# Fitting a nanobody to a PemK/MazF family toxin

How does one binder satisfy a surface that is oily in one place and charged in the next? Our target, a PemK/MazF family toxin from a type II toxin-antitoxin system of Pseudomonadota, poses that problem. Nonpolar side chains gather where a strand meets a helix, while nearby a phenylalanine sits among several aspartates and an arginine. Covering nonpolar surface is generally favorable, but taking water away from a charge is costly unless a partner compensates.

The target: MIHQWWGEPTAGDIVWCHFPDNIHPRPKPRPALILAVFDDDAPQFTVRVAYGTSQRTTALHRGEFSILRERNAAAYAAAGLSYDTKFDLKQTLDLPYSTQWFSVPPAAPHGQCPKLGVLHPSLVRAVQAAHLAAGE

The starting nanobody, numbered sequentially along its chain: QVQLQESGGGLVQAGGSLRLSCAASGSDVSSSDITWYRQAPGKQREWVATMRYDGSLKYASSVEGRFTLSRDNAKNTVYLQMNSLKPEDTAVYYCNLARVLSSYWGQGTQVTVSS

The predicted pose of the binder on its target:
């Protein structure tokens, strides 16, 4: 067994993800937002995740939304973020919820699992709007 | 607001076929992930098949090769074509529609396969 599977996550979890791209198939981890959880091979879960970045967090493009500490401190704290972050609903992947793609974040704020925090309820509409805009 | 209506269940002999429908209102099936589950009396709910909104398909090993998912976007409906039915396929079949951060269930349709 090369990879171990994490326990069942929840949609809306913010997780520590080695989000692949064309240059780095397993880069350093970053915050990612779980949009959906698939139990098609439970207890081996697949998650749809949206890319998160601390870069240019006030310069939002189509399909993006942000969590900014000074604008929404409650949402920032709930997400477990160390930096202002934006998420890009144009950049989503379906990944096995395993040690291949997800690591325990620094300080293990939720124990031995990849969870950083959760999406605050005040941002659910913003995520849904970013998702719709991403499909345009 | 989102509502799902399953239909197409019934009684069929082993080896026969049925087509189940999951008609959605209040949300487009083309922007959603649709999953079929089934539950037999006294058993846990079992995953059957998933169509992701990009059109990709995945099936439980117990039904692969016999069941086929398809979608009609104009009718906002997802279908489960069930061929070569066996008595162990007897269950209530449920569809689930998942959107970003939310999901919805239908009421189920009974499928009974007699020997």
């Amino acid at each position: 067994m090369i990879h171990q599977w994490w326990g069942e996550p929840t949609a809306g979890d913010i997780v520590w993800c080695h989000f692949p791209d064309n240059i780095h198939p397993r880069p350093k981890p970053r915050p990612a937002l779980i949009l959906a959880v698939f139990d098609d091979d439970a207890p081996q879960f697949t998650v749809r995740v949206a890319y998160g970045t601390s870069q240019r967090t006030t310069a939002l493009h189509r399909g993006e939304f942000s969590i900014l500490r000074e604008r929404n401190a409650a949402a920032y704290a709930a997400a477990g973020l160390s930096y202002d972050t934006k998420f890009d609903l144009k950049q989503t992947l379906d990944l096995p919820y395993s040690t291949q793609w997800f690591s325990v974040p620094p300080a293990a704020p939720h124990g031995q699992c990849p969870k950083l925090g959760v999406l605050h309820p005040s941002l659910v509409r913003a995520v849904q709007a970013a998702h719709l805009a991403a499909g345009e | 607001q989102v509502q799902l209506q399953e239909s197409g269940g019934g009684l069929v002999q082993a080896g026969g076929s049925l087509r189940l429908s999951c008609a959605a209102s209040g949300s487009d099936v083309s922007s959603s992930d649709i999953t079929w589950y089934r539950q037999a009396p006294g058993k846990q709910r079992e995953w059957v098949a998933t169509m992701r909104y990009d059109g990709s398909l995945k099936y439980a090993s117990s039904v692969e090769g016999r069941f086929t998912l398809s979608r009609d976007n104009a009718k906002n409906t997802v279908y489960l074509q069930m061929n070569s039915l066996k008595p162990e396929d007897t269950a209530v079949y449920y569809c689930n529609l998942a959107r970003v951060l939310s999901s919805y269930w239908g009421q189920g349709t009974q499928v009974t396969v007699s020997s």

Every structure here is predicted, and every binding outcome is computed from those structures rather than measured.

At the start, binder D33 pairs with target R48, binder R52 with target D40 and D94, and binder K58 with target D40. In CDR3, binder V100 and L101 meet the nonpolar region. Each trial makes replacements in the incumbent, the best design so far.

## The rim and the binding loops

Problem 1. Can you tell me whether S to G at position 31, with S to N at position 102, improves affinity?

Solution. No, predicted affinity is about steady, and the incumbent stays. Position 31, in CDR1, has no lasting contact in either form, and binder N102 only grazes target Q128, as the serine does.

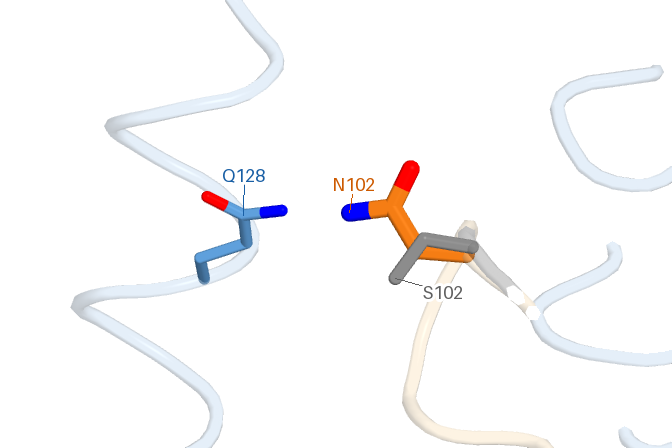
S to N at position 102 near target Q128, with the old side chain gray, the new one orange and the target's residues blue. Each close-up shows one of several predicted models, with close polar atoms joined by dashes; the text counts only contacts that most of the models share.

Problem 2. Is it harmful or helpful to combine D to G at position 33, K to Q at position 58 and S to I at position 102?

Solution. Very harmful, the prediction says, and we keep the incumbent. The variant finds no reliable binding position. Glycine and glutamine cannot make the former salt bridges to target R48 and D40, a plausible cause, though the three replacements cannot be separated.

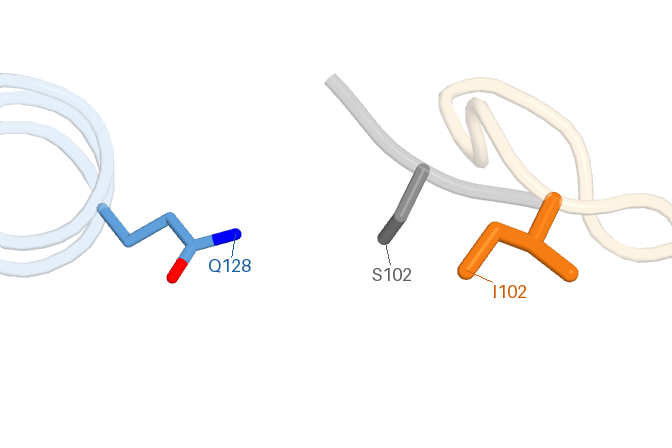
S to I at position 102 near target Q128, with the variant laid onto the earlier design's pose.

Problem 3. After R to M at position 99 and V to F at position 100, does the binder attach better?

Solution. No, it is predicted to attach far less well, so neither is kept. Binder R99 only brushes target L35, whereas binder V100 rests against target L35 and H131. A phenyl ring may be too bulky there, but with no dependable model of the complex, that remains an inference.

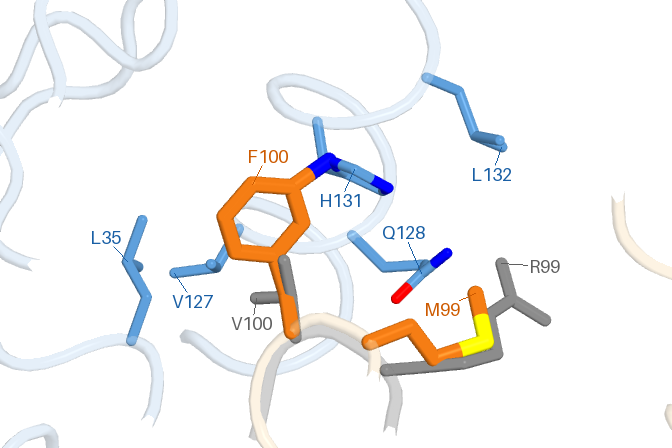
V to F at position 100 and R to M at position 99, with target L35, V127, Q128, H131 and L132.

## The acidic loop and the helix face

Problem 4. Were the binder to carry T to R at position 50 and R to V at position 52, how would it fare?

Solution. Likely on par with the incumbent, which stays. Binder V52 gives up the salt bridges to target D40 and D94, but binder R50 now pairs with target D40 and leans on target F38. Relocating the positive charge within CDR2 seems to offset the loss.

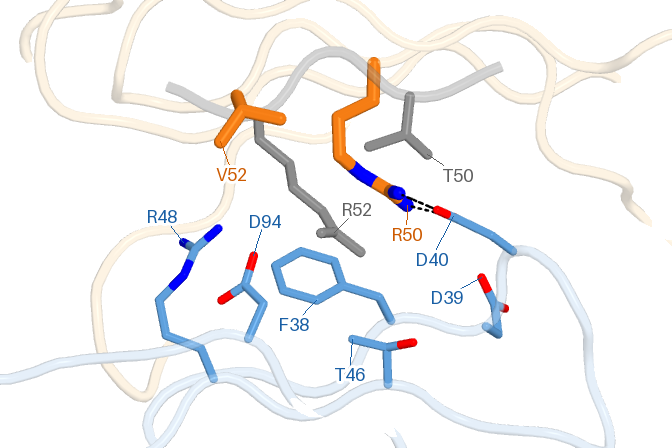
R to V at position 52 and T to R at position 50, with target F38, D40, R48 and D94.

Problem 5. In the model, does V to E at position 100 tighten or loosen the complex?

Solution. It greatly loosens the modelled complex and is discarded. No convincing arrangement emerges, and here a single replacement is responsible. Glutamate probably pays heavily for bringing a charge to where valine covers target L35 and H131.

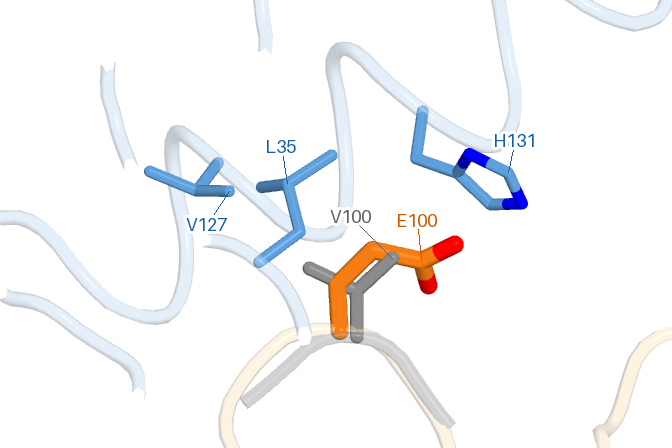
V to E at position 100, with target L35, V127 and H131.

Problem 6. Is a variant with V to P at position 100 and S to L at position 102 worth pursuing?

Solution. Yes, it is predicted to bind better and becomes the incumbent. Binder P100 retains the contacts with target L35 and H131 and adds a backbone hydrogen bond to target Q128, against which binder L102 now settles. Binder S31 and Y53 also reach target H131, although binder R52 loses its bridge to target D40. Proline may stiffen the loop usefully, but the credit belongs to the pair.

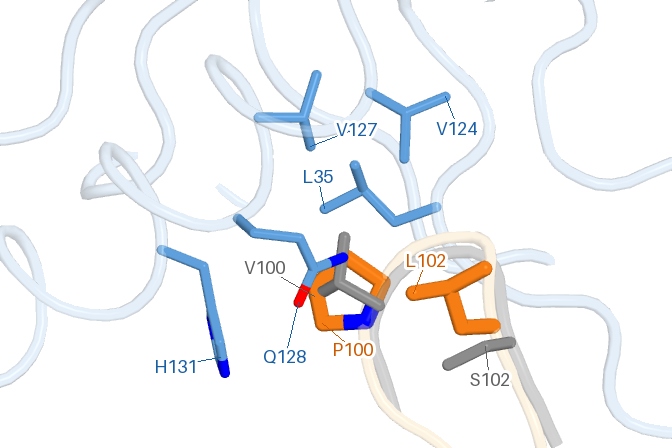
V to P at position 100 and S to L at position 102, with target L35, Q128 and H131.

## The central phenylalanine and its surroundings

Problem 7. Would you say that A to I at position 98 improves affinity?

Solution. Yes, computed affinity improves, and the replacement is carried forward. Alanine makes no lasting contact, while isoleucine reaches target F38, presumably burying more nonpolar surface. Elsewhere, binder R52 regains target D40, and binder L101 trades target A11 for L35 and L119, while binder S31 and Y53 release target H131.

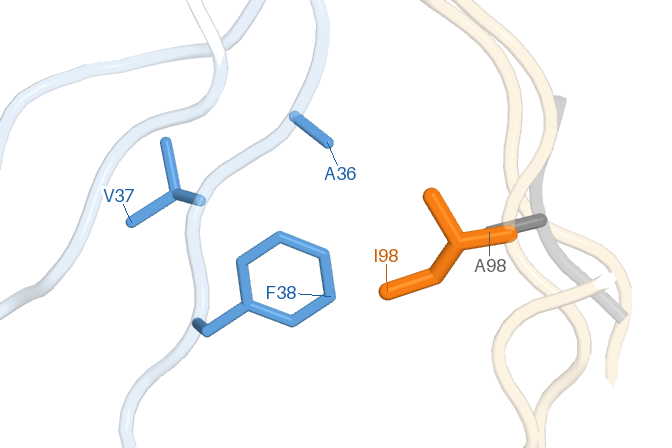
A to I at position 98, with target A36, V37 and F38.

Problem 8. Is R to E at position 52, together with R to K at position 99, harmful or helpful?

Solution. Very harmful in the model, so the incumbent stands. Binder E52 gains a salt bridge to target R48, but forfeits those to target D40 and D94 and sits close to the negative D94. Binder Y37 also loses target D39, while position 99 stays marginal. Charge reversal is the likelier culprit.

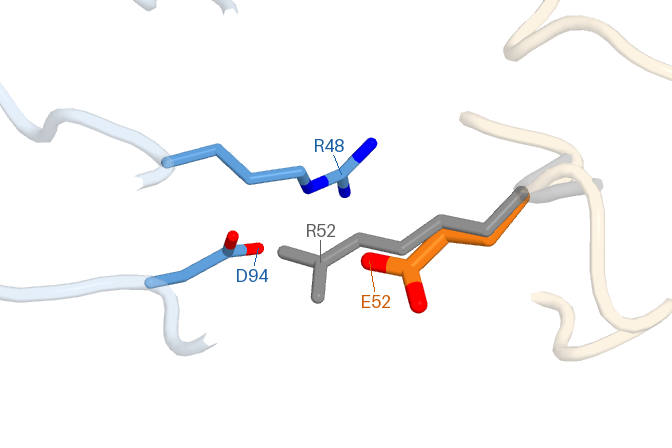
R to E at position 52 near target R48 and D94, with the old binder laid onto the new pose.

Problem 9. Does the binder attach better after S to T at position 31 and I to M at position 34?

Solution. No, it is expected to attach about as before, and neither is adopted. These CDR1 positions hold no steady contact with the target before or after.

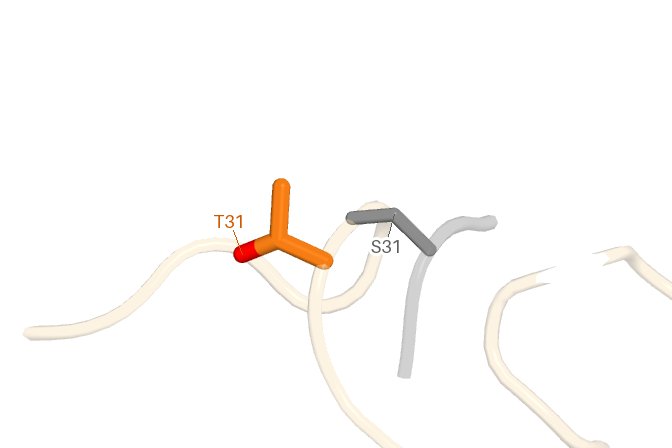
S to T at position 31, with no target residue close enough to be drawn.

Problem 10. With I to V at position 34 and R to I at position 99, how would the binder fare?

Solution. Likely better, by the prediction, and this becomes the incumbent. Binder V34 makes no steady contact, and binder I99, like the arginine, only skims the target. The contacts do not explain the gain.

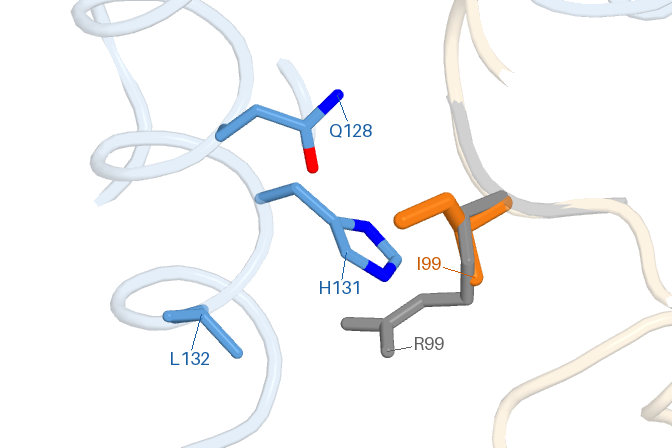
R to I at position 99, with target Q128, H131 and L132.

Problem 11. Do T to N at position 50 and R to K at position 52 tighten or loosen the modelled complex?

Solution. They tighten it in the model, and both are kept. Binder K52 still pairs with target D94 but lacks arginine's contacts with target F38 and D40, and position 50 loses its faint touch on that aspartate. Again, the contacts leave the improvement unexplained.

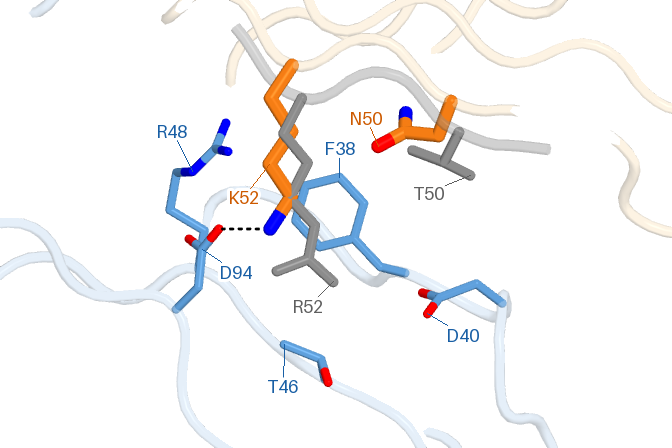
R to K at position 52 and T to N at position 50, with target F38, D40, R48 and D94.

## The pocket between strand and helix

Problem 12. Should we pursue S to H at position 31, P to L at position 100 and L to K at position 101?

Solution. No, predicted binding is far worse, and the incumbent remains. The variant cannot be placed with confidence. Binder L101 nestles among target L35, L119, V124 and V127, so lysine would plausibly bury an unpaired charge. Losing the proline may also matter.

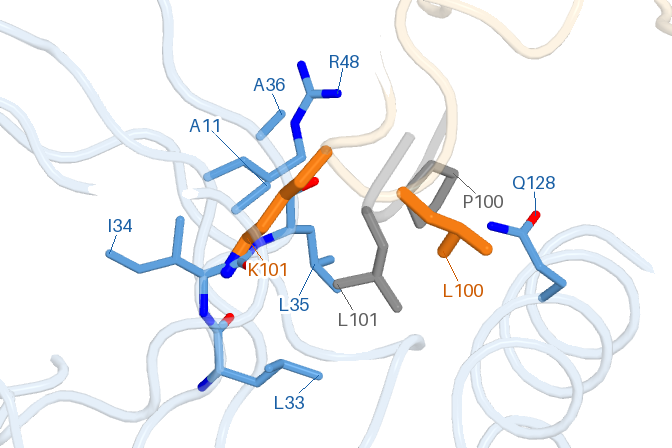
L to K at position 101 and P to L at position 100 near target A11, L35 and Q128, with the variant laid onto the earlier design's pose.

Problem 13. Can you tell me whether I to V at position 99, L to V at position 101 and L to R at position 102 improve affinity?

Solution. Yes, predicted affinity improves, and all three enter the incumbent. Binder V101 keeps the backbone hydrogen bond with target L35 and gains target G12 and L33 while leaving V127. Binder R102 lies against target V124, and position 99 remains peripheral. Binder S31 and Y53 return to target H131 and binder K52 meets target F38, though binder P100 leaves target L35. Perhaps the loop seats more snugly, but no single replacement can claim the gain.

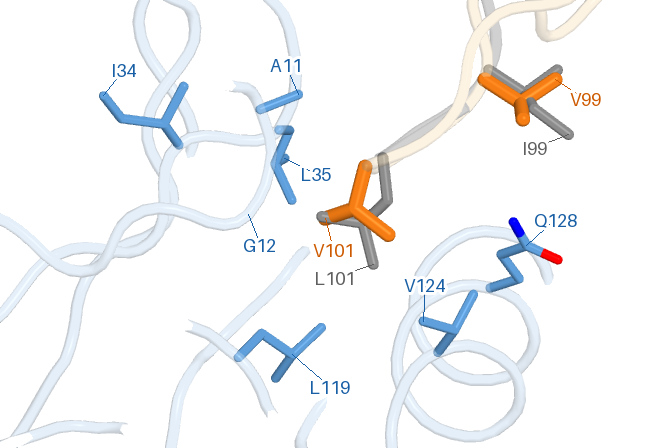
L to V at position 101 and I to V at position 99, with target G12, L35, L119, V124 and Q128.

Problem 14. Harmful or helpful: Y to E at position 53 with V to L at position 101?

Solution. Harmful, the computation suggests, so both are dropped. Binder Y53 lies against target R48 and H131, whereas glutamate scarcely reaches the histidine. Binder L101 recovers target V127 but loses G12 and L33, and binder P100 loses its hydrogen bond to target Q128. Either replacement could be responsible.

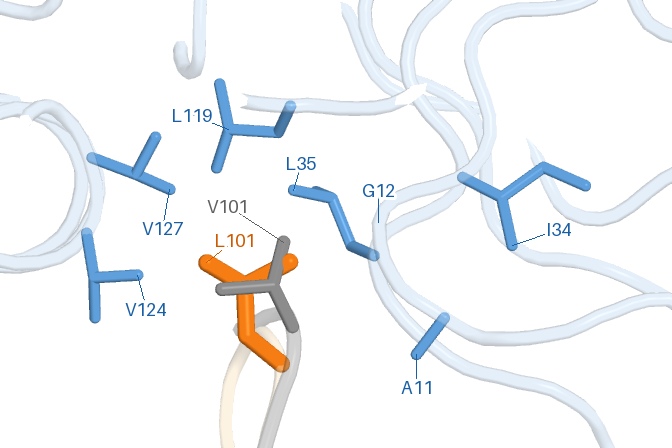
V to L at position 101, with target G12, L35, L119, V124 and V127.

## The charged patch and the CDR3 contacts

Problem 15. After N to D at position 50, Y to F at position 53 and R to Y at position 102, does the binder attach better?

Solution. No, modelled attachment is far weaker, and the incumbent holds. Binder F53 keeps target R48 but loses H131, and binder Y102 still meets target V124. Binder D50 puts a negative charge beside target D40, making repulsion a reasonable suspect.

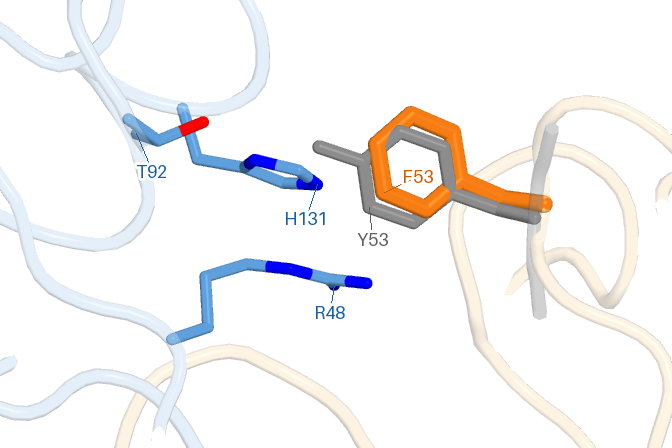
Y to F at position 53, with target R48, T92 and H131.

Problem 16. Were the binder to carry D to S at position 33 and V to I at position 101, how would it compare?

Solution. It is predicted to fare far worse than the incumbent, which we retain. Binder I101 preserves valine's contacts and adds target V127. Binder S33 still touches target F38 but has no salt bridge to target R48. That missing pair looks the likelier cause, although it is not tested alone.

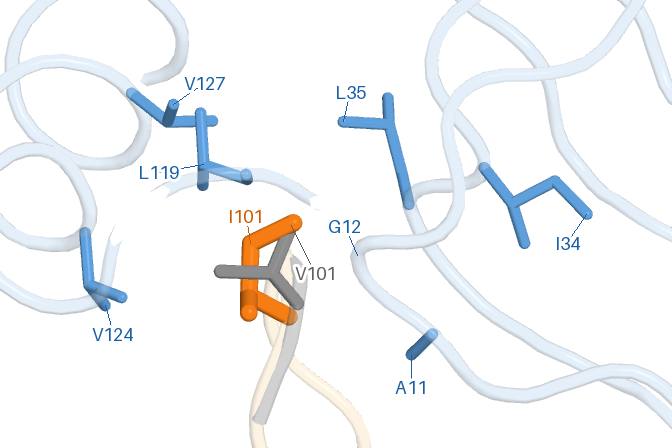
V to I at position 101, with target G12, L35, L119, V124 and V127.

Problem 17. Do I to F at position 98 and R to T at position 102 tighten or loosen the complex?

Solution. They loosen the computed complex and are set aside. Binder F98 meets target A11 and A36 instead of F38, while position 102 exchanges contact with target V124 for a hydrogen bond to target Q128. The new contacts apparently do not repay the old.

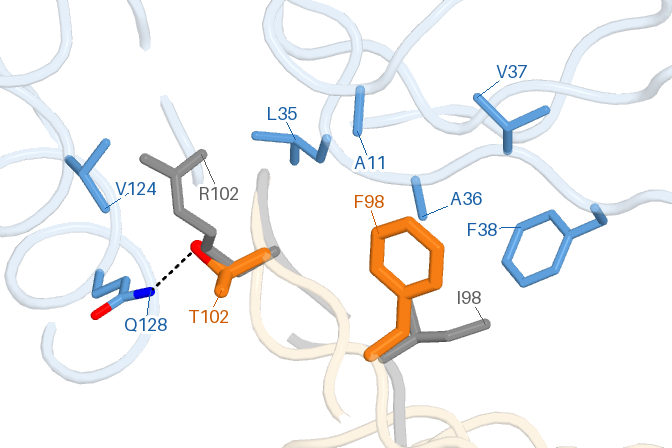
I to F at position 98 and R to T at position 102, with target A11, A36, F38, V124 and Q128.

Problem 18. Is K to D at position 52, with R to F at position 102, worth pursuing?

Solution. No, expected binding is far worse, and neither is kept. No trustworthy complex emerges. Binder R102 rests on target V124 in the incumbent, and binder K52 pairs with target D94, which an aspartate would probably repel, much as glutamate seems to in trial 8.

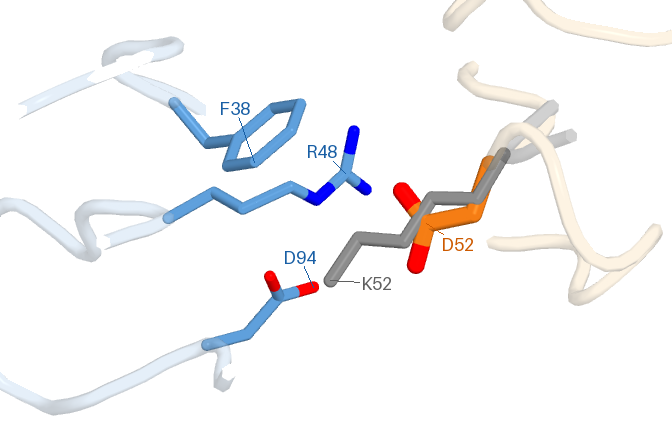
K to D at position 52 near target F38, R48 and D94, with the variant laid onto the earlier design's pose.

## The whole interface

The best design overall comes from trial 13. Its interface is confidently modelled, and it is predicted to bind far better than the start. It carries V34, N50, K52, I98, V99, P100, V101 and R102.

The final nanobody: QVQLQESGGGLVQAGGSLRLSCAASGSDVSSSDVTWYRQAPGKQREWVANMKYDGSLKYASSVEGRFTLSRDNAKNTVYLQMNSLKPEDTAVYYCNLIVPVRSYWGQGTQVTVSS

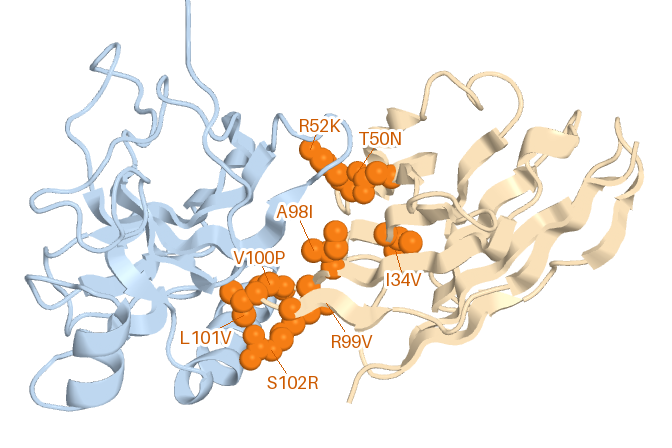
The final complex, with the target pale blue, the binder pale orange and the side chains that differ from the start as orange spheres.

So what does this target want? In CDR3, the predictions favor compact nonpolar side chains: isoleucine at 98 against target F38, proline at 100 against target H131, and valine at 101 in the pocket, its backbone bonded to target L35. Of these, only the isoleucine's benefit is isolated. Position 102 accepts varied chemistry.

On the charged side, they favor aspartate at 33 opposite target R48, a positive residue at 52 near target D94, and lysine at 58 beside target D40 and D41. Binder Y53 covers target R48 and H131, while the binder's framework residues Y37 and W47 meet target D39 and D40.

The predictions argue against glutamate at 100 and, less directly because these come in combinations, against bulk at 100, charge at 101, an aromatic ring at 98, acids at 50, 52 or 53, and loss of the aspartate at 33.